The binder covered a surface of the polymerase beta nucleotidyltransferase domain-containing protein, from the bacterial candidate phyla, made up largely of its N-terminus and two loops. The binder was a nanobody, and both chains are numbered sequentially, without an antibody numbering scheme.

Target: MFSMLDRYIPQIKEVIKDFDPSLRNRYFIFGSSISKERFNDIDIGVIGANASGIRVSDLKEKIEDTTIPYFFDIIDFDSAEKSFTDYVFNNKVLWMN

Starting nanobody: QVQLQESGGGLVQAGGSLRLSCAASGTDFSILLMGWYRQAPGKEREFVAAIKGDGSAKYADSVKGRFTISRDNAKNTVYLQMNSLKPEDTAVYYCAVLAFYLGSSDFQDYWGQGTQVTVSS

Modelled complex:
Amino acid sequence: MFSMLDRYIPQIKEVIKDFDPSLRNRYFIFGSSISKERFNDIDIGVIGANASGIRVSDLKEKIEDTTIPYFFDIIDFDSAEKSFTDYVFNNKVLWMN
Amino acid sequence: QVQLQESGGGLVQAGGSLRLSCAASGTDFSILLMGWYRQAPGKEREFVAAIKGDGSAKYADSVKGRFTISRDNAKNTVYLQMNSLKPEDTAVYYCAVLAFYLGSSDFQDYWGQGTQVTVSS
């Protein structure tokens, strides 16, 4: 991957680690053509939030409070529709942990 | 292919103002995350500001309250209004496309050629 985003992956991982220090959840970037705003927002998927009790809105607030030059949507995959999650995982994702 | 052309740089006294422009062509500009970076001599290129298609903006801490990024989607142009300029703002300013697409190079790093801003005391 040779995008501007690659320069910020370490910072995104650091925010996630600070938010979830034990990494109880799985986090991944997906930016396939499933969203009308895929060019503007970075979509981060979270698996395990129901069991861990972590609220995805808290991660959104934390990462948006940084100077990382991207905007983020955090998607709770525990509550997402099966057809959506199947589509996402049939395409490339970038695992954060 | 996206083409970016910066303009509006120059020499200005400390405390002064400049407005940079970045004209974009070659794609639908209204959906792109656009930004400004700057590079002073002997330093790494650093983030200044970014703006989404809907007008939402982010700023580096060093410029908050002094610089404003805006866009005119009808003209495919992004602006950087620079107020209360300081000598440490002296740099070449670059316009960039910051949008990404996993597995696609069409929306990766596009940069303009840069415009020089020099702030004298």

At the outset, the nanobody's CDR2 lay across the target loop carrying Pro69, Tyr70 and Phe71. CDR1 met the target's Phe39 and Asn40, while CDR3 and the framework enclosed its Met4. All structures were computed, and every binding outcome was a prediction rather than a measurement. Each mutant was made from, and compared with, the best design so far, called the parent.

## Position 50

With threonine in place of Ala50 in CDR2, the binder was predicted to engage the target more strongly than the parent did. Alanine had only grazed the target's Pro69. Threonine rested against that ring and hydrogen-bonded to its backbone, suggesting that a small hydroxyl-bearing side chain suited the spot. The mutation was carried forward.

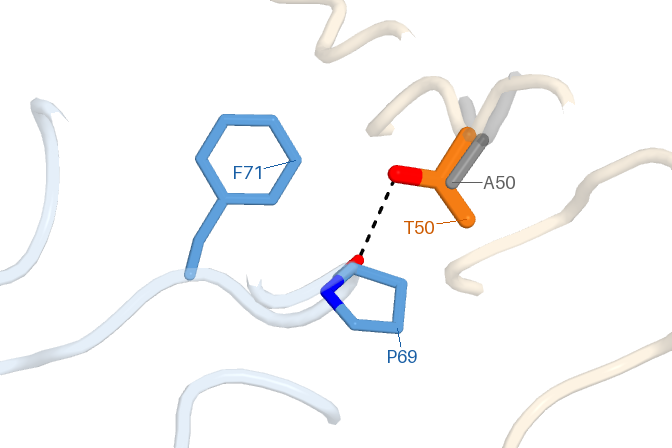
Threonine (orange) in place of Ala50 (gray), with the target's Pro69 and Phe71 (blue). These views use one predicted model apiece and draw its polar contacts as dashes; a bond that most other predictions lack is treated as absent in the text.

## Position 33

Glycine in place of Leu33 in CDR1 gave a looser predicted binder. Leucine had lain against the target's Asn40, Tyr70 and Phe71, whereas glycine scarcely reached Phe39 and Asn40. Uncovering the aromatic pair was the likely cost, and the binder's Thr50 also lost its hydrogen bond.

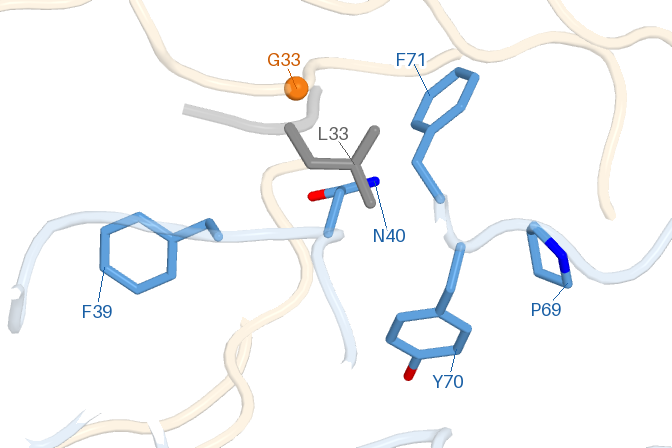
Glycine in place of Leu33, with the target's Phe39, Asn40, Tyr70 and Phe71.

## Position 102

The mutant with isoleucine in place of Leu102 in CDR3 roughly kept the parent's predicted affinity. Contact moved from the target's Gly31 to its Ile29 and Lys92, apparently an even trade between similar hydrophobic side chains. The parent was retained.

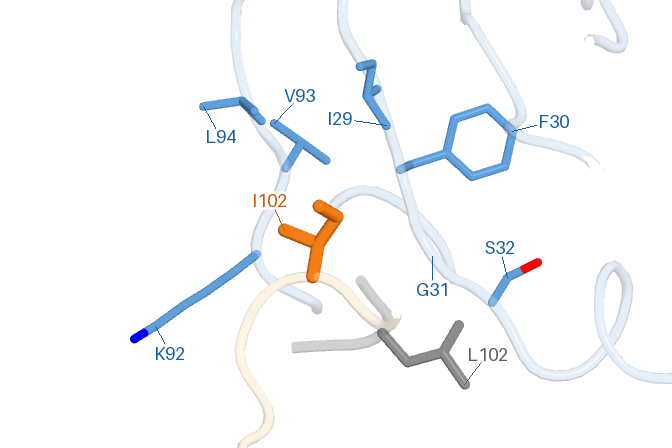
Isoleucine in place of Leu102, with the target's Ile29, Gly31 and Lys92.

## Positions 50 and 100

Carrying alanine in place of Thr50 and glutamate in place of Phe100, the binder engaged the target less strongly in the prediction. The reversion removed the hydrogen bond to the target's Pro69. In CDR3, phenylalanine had touched the target's Leu5, Ser32 and Ile42; glutamate met Phe39, Ile42 and Tyr70 and bonded to the Asn40 backbone. Because the reversion undid an earlier gain, glutamate's own effect was unclear.

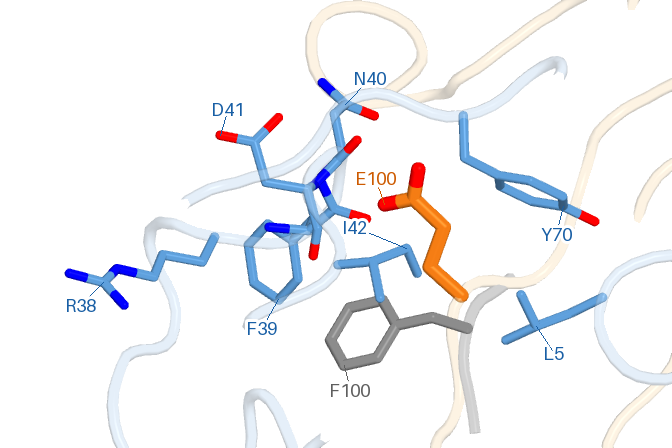
Glutamate in place of Phe100, with the target's Leu5, Phe39, Asn40, Ile42 and Tyr70.

## Positions 52 and 56

Histidine in place of Lys52 and arginine in place of Ser56, both in CDR2, gave a tighter predicted binder. Histidine exchanged lysine's salt bridge with the target's Asp41 for a hydrogen bond and added contact with Phe39. Arginine formed a salt bridge with the target's Glu64, and both positions still touched Phe71. Flat, polar side chains plausibly suited this mix of acids and aromatic rings, although neither mutation was tested alone. Both were carried forward.

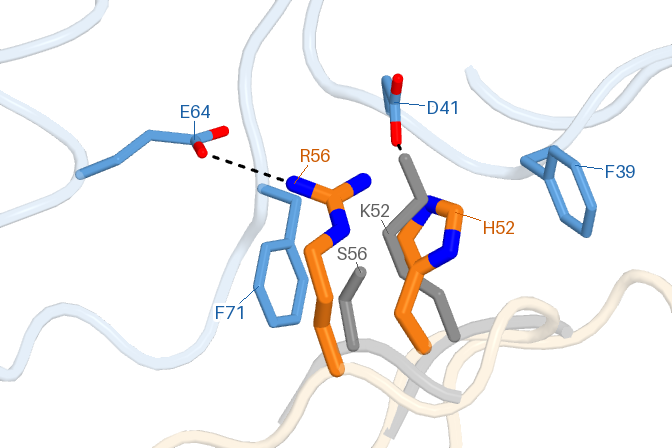
Histidine in place of Lys52 and arginine in place of Ser56, with the target's Phe39, Asp41, Glu64 and Phe71.

## Positions 53 and 58

With asparagine in place of Gly53 and serine in place of Lys58, the binder lost much of its predicted affinity and could not be reliably positioned. Glycine had only brushed the target's Phe39, but lysine had spanned Glu64, Pro69 and Phe71 and hydrogen-bonded to the backbone of Ile68 and Tyr70. Serine was probably too short to do likewise, though either CDR2 mutation could have been responsible.

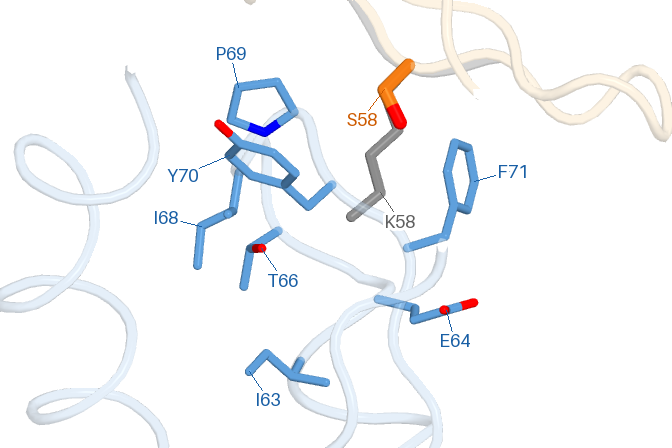
Serine in place of Lys58, overlaid on the parent's pose, with the target's Glu64, Ile68, Pro69, Tyr70 and Phe71.

## Positions 50 and 101

The mutant with isoleucine in place of Thr50 and arginine in place of Tyr101 was modelled as engaging the target less strongly. Isoleucine touched the target's Pro69, Tyr70 and Phe71 but had no hydroxyl to bond with the backbone. In CDR3, tyrosine had leaned on the target's Ser32, whereas arginine found no stable partner. Either loss may have outweighed the added hydrophobic contact.

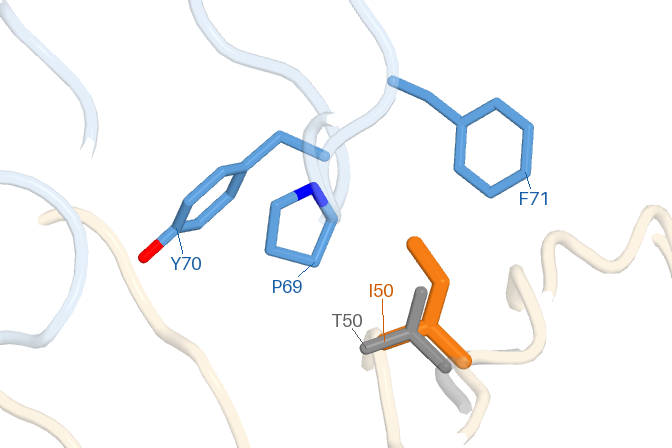
Isoleucine in place of Thr50, with the target's Pro69, Tyr70 and Phe71.

## Position 52

Tyrosine in place of His52 made a looser binder in the model. The larger ring still met the target's Phe39 and Phe71, but hydrogen-bonded to the Asn40 backbone instead of Asp41. The binder's Arg56 switched its salt bridge from Glu64 to Asp41, and Leu33 left Phe71, suggesting that the extra bulk disturbed neighbouring contacts.

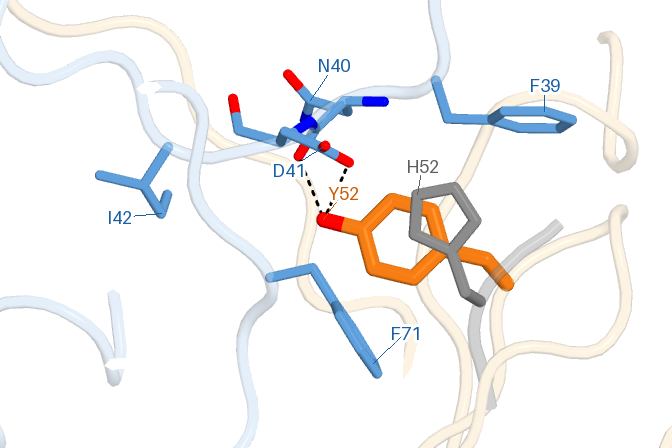
Tyrosine in place of His52, with the target's Phe39, Asn40, Asp41 and Phe71.

## Positions 53 and 101

With tryptophan in place of Gly53 and leucine in place of Tyr101, predicted affinity fell. Despite its size, tryptophan only skimmed the target's Arg38 and Asn40, and the binder's adjacent His52 lost contact with Phe39. Leucine hardly reached the target's Ser32, on which tyrosine had rested. The two effects could not be separated.

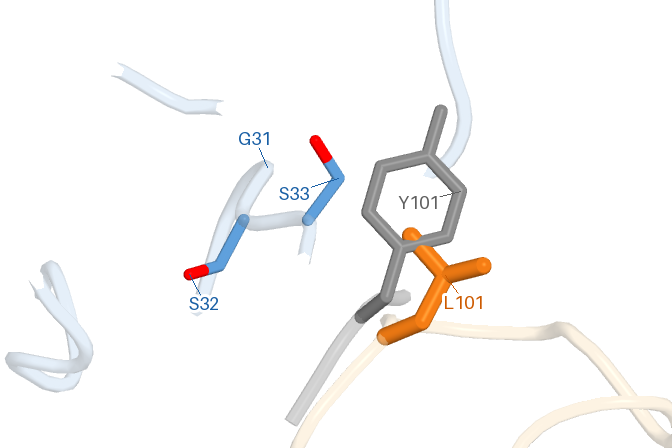
Leucine in place of Tyr101, with the target's Gly31, Ser32 and Ser33.

## Positions 33 and 98

Given tyrosine in place of Leu33 and histidine in place of Leu98 in CDR3, the binder was predicted to engage the target far less strongly. Tyrosine traded the target's Phe71 for Asn40. Histidine added contact with Met4, but the bond from its backbone position to Asn40 was lost. Both still touched the target's Tyr70, yet the whole pose shifted, perhaps because two rings did not fit where the leucines had sat.

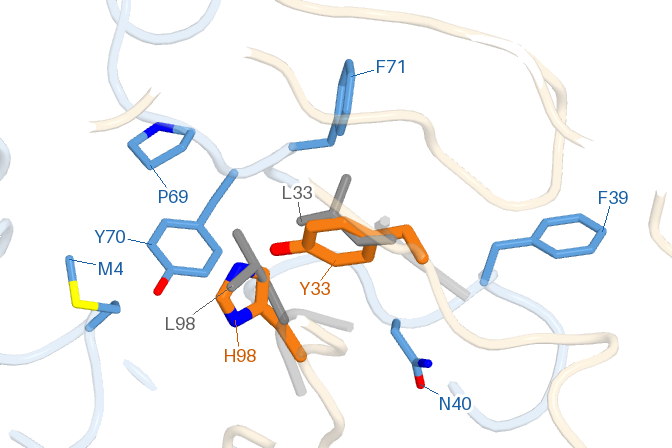
Tyrosine in place of Leu33 and histidine in place of Leu98, with the target's Met4, Asn40, Tyr70 and Phe71.

## Position 109

Leucine in place of Asp109 in CDR3 gave a far looser predicted binder, with no dependable pose. Aspartate had paired its backbone with that of the target's Phe2, touched Ser3 and hydrogen-bonded to the Met4 backbone. Leucine, though similar in size, cannot accept a side-chain hydrogen bond, which probably weakened the hold on the N-terminus.

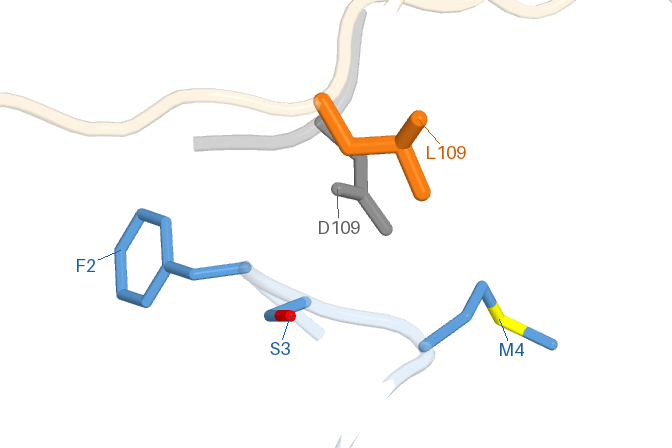
Leucine in place of Asp109, overlaid on the parent's pose, with the target's Phe2, Ser3 and Met4.

## Positions 33 and 59

The mutant with isoleucine in place of Leu33 and glutamate in place of Tyr59 in CDR2 dropped sharply in predicted affinity. Isoleucine touched the target's Tyr70 and Phe71 as leucine had, and position 59 remained at the fringe of Thr67. These nearly unchanged contacts did not explain the result.

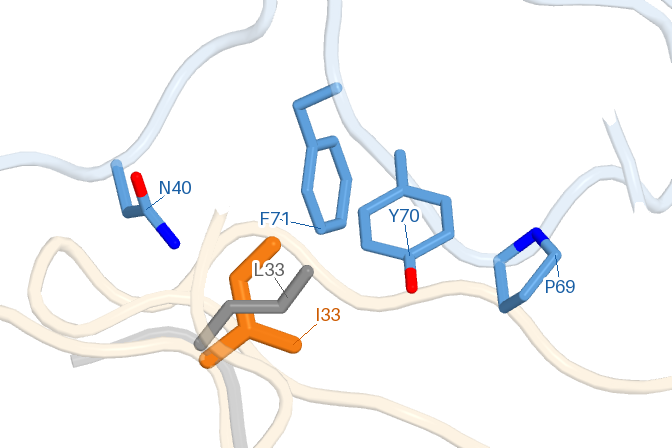
Isoleucine in place of Leu33, with the target's Tyr70 and Phe71.

## Position 109

With tyrosine in place of Asp109, the binder engaged the target much less strongly in the model. Tyrosine lay against the target's Met4 and Tyr70 and hydrogen-bonded to the latter, but the bonds to the Phe2 and Met4 backbone vanished. Together with the leucine mutant, this suggested that the N-terminus needed aspartate's short, charged hydrogen-bond acceptor.

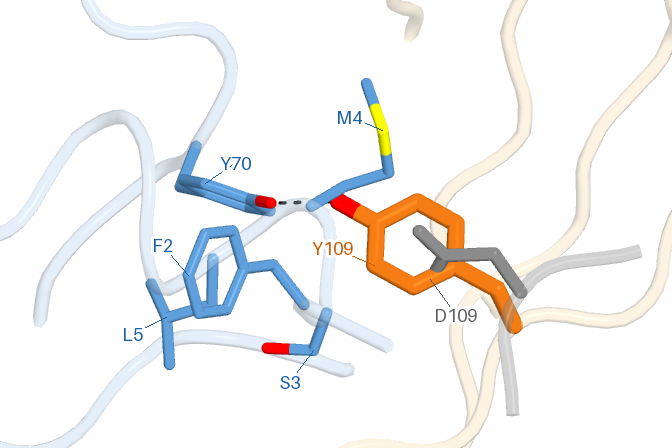
Tyrosine in place of Asp109, with the target's Phe2, Ser3, Met4 and Tyr70.

## Position 53

Isoleucine in place of Gly53 produced a far looser predicted binder. It made no lasting target contact, while the binder's His52 came away from the target's Phe39 and its Lys58 from Pro69. Since glycine itself had made little contact, its value probably lay in letting CDR2 adopt the required shape.

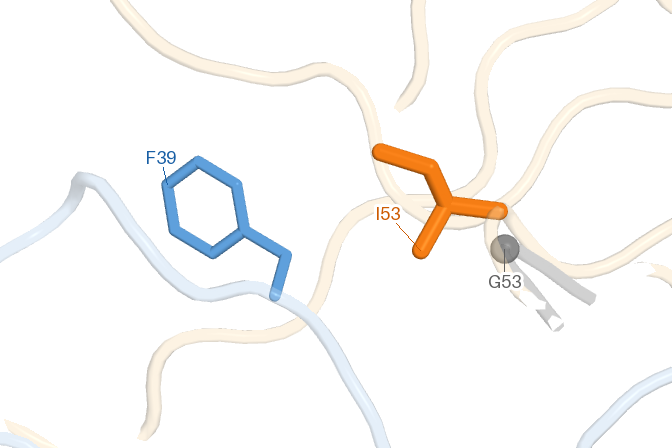
Isoleucine in place of Gly53, with the target's Phe39.

## Positions 100 and 103

With arginine in place of Phe100 and threonine in place of Gly103, predicted affinity stayed about the same. Phenylalanine's contacts with the target's Leu5, Ile29 and Ile42 gave way to hydrogen bonds with Asn40 and the Asp41 backbone, plus a salt bridge with Asp43. Threonine settled against the target's Lys92, which glycine had only grazed. The new CDR3 contacts apparently offset the lost hydrophobic ones, and the parent was retained.

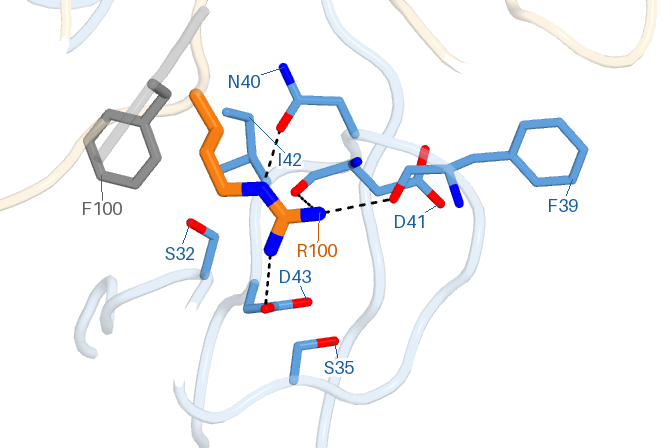
Arginine in place of Phe100, with the target's Asn40, Asp41, Ile42 and Asp43.

## Position 53

The mutant with threonine in place of Gly53 was computed to engage the target less strongly. Threonine had no consistent partner, and the binder lost the salt bridge from Arg56 to the target's Glu64 and the bond from the Leu98 backbone to Asn40. The penalty was milder than for isoleucine but again suggested that a side chain here distorted the loop.

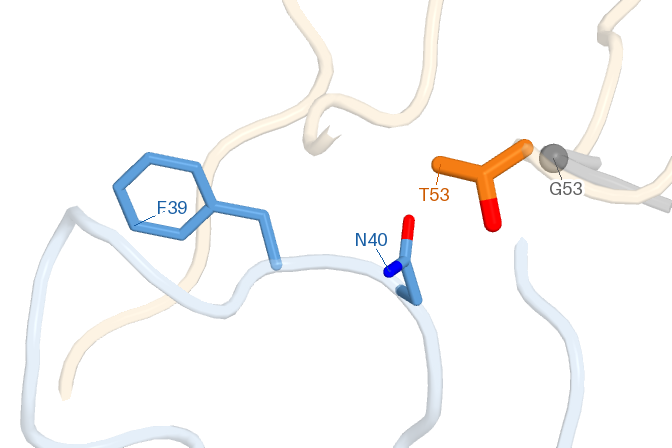
Threonine in place of Gly53, with the target's Phe39 and Asn40.

## Positions 58 and 109

Valine in place of Lys58 and tyrosine in place of Asp109 gave a much looser predicted binder whose placement was uncertain. Valine lacked the amine that had bonded to the backbone of the target's Ile68 and Tyr70. However, tyrosine alone had already caused a large predicted loss, so valine's share was unknown.

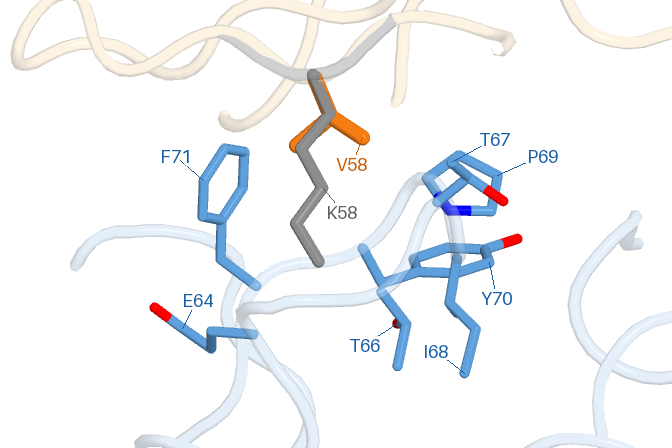
Valine in place of Lys58, overlaid on the parent's pose, with the target's Glu64, Ile68, Pro69, Tyr70 and Phe71.

## Position 105

With glycine in place of Ser105 in CDR3, the binder gained predicted affinity. Serine had made no persistent contact, and glycine only brushed the target's Lys92. Next to it, however, the binder's Asp106 now bonded to the target's Met1 backbone and touched Phe2, and its Phe107 met Met1. Glycine's flexibility may have let the loop settle around the N-terminus, outweighing a lost hydrogen bond between the binder's Tyr37 and the target's Tyr8. The mutation was kept.

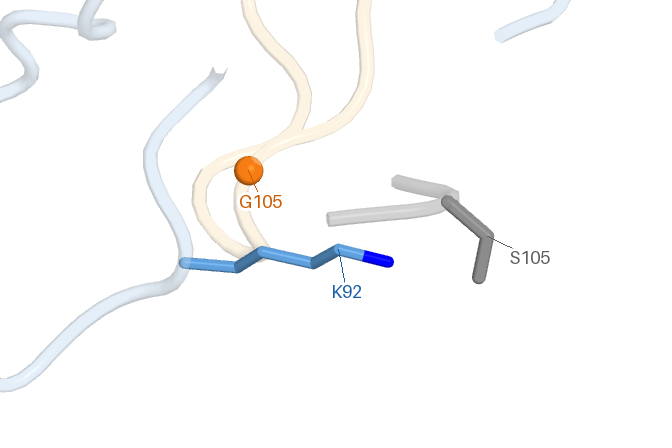
Glycine in place of Ser105, with the previous binder overlaid on the new pose, beside the target's Lys92.

## What the predictions favored

The best design combined Thr50, His52, Arg56 and Gly105. It was predicted to bind far more strongly than the starting nanobody, with a confidently modelled interface.

Final nanobody: QVQLQESGGGLVQAGGSLRLSCAASGTDFSILLMGWYRQAPGKEREFVATIHGDGRAKYADSVKGRFTISRDNAKNTVYLQMNSLKPEDTAVYYCAVLAFYLGSGDFQDYWGQGTQVTVSS

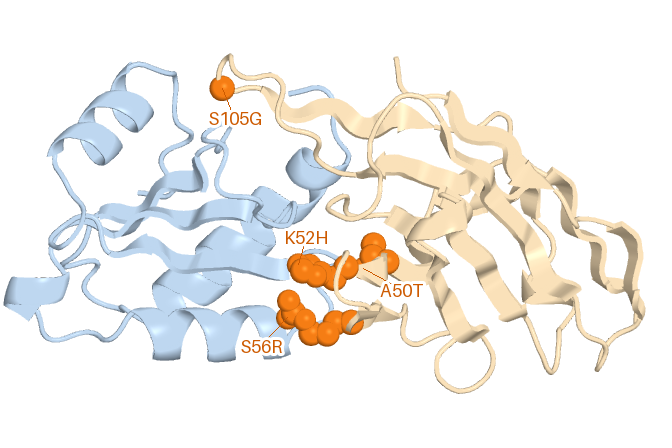
The final complex, with the target in pale blue, the binder in pale orange and the side chains that differ from the start as orange spheres.

At the target's Pro69 to Phe71 loop, the predictions favored hydrophobic cover combined with hydrogen bonds to the backbone: leucine at binder position 33, threonine at 50 and probably lysine at 58, which was never changed alone. The target's Asp41 and Glu64 were well served by the pairing of a compact histidine at 52 with arginine at 56. Its N-terminus called for aspartate at binder position 109 and for glycine at 105, which apparently let neighbouring CDR3 residues close in. Binder position 102 tolerated isoleucine, and 100 tolerated arginine alongside Thr103.

The predictions disfavored adding a side chain at binder position 53, removing the one at 33, enlarging His52 to tyrosine, or putting leucine or tyrosine in place of Asp109. Overall, they favored preserving hydrogen bonds to the target's backbone, and the loop shapes that seemed to permit them, over adding bulk.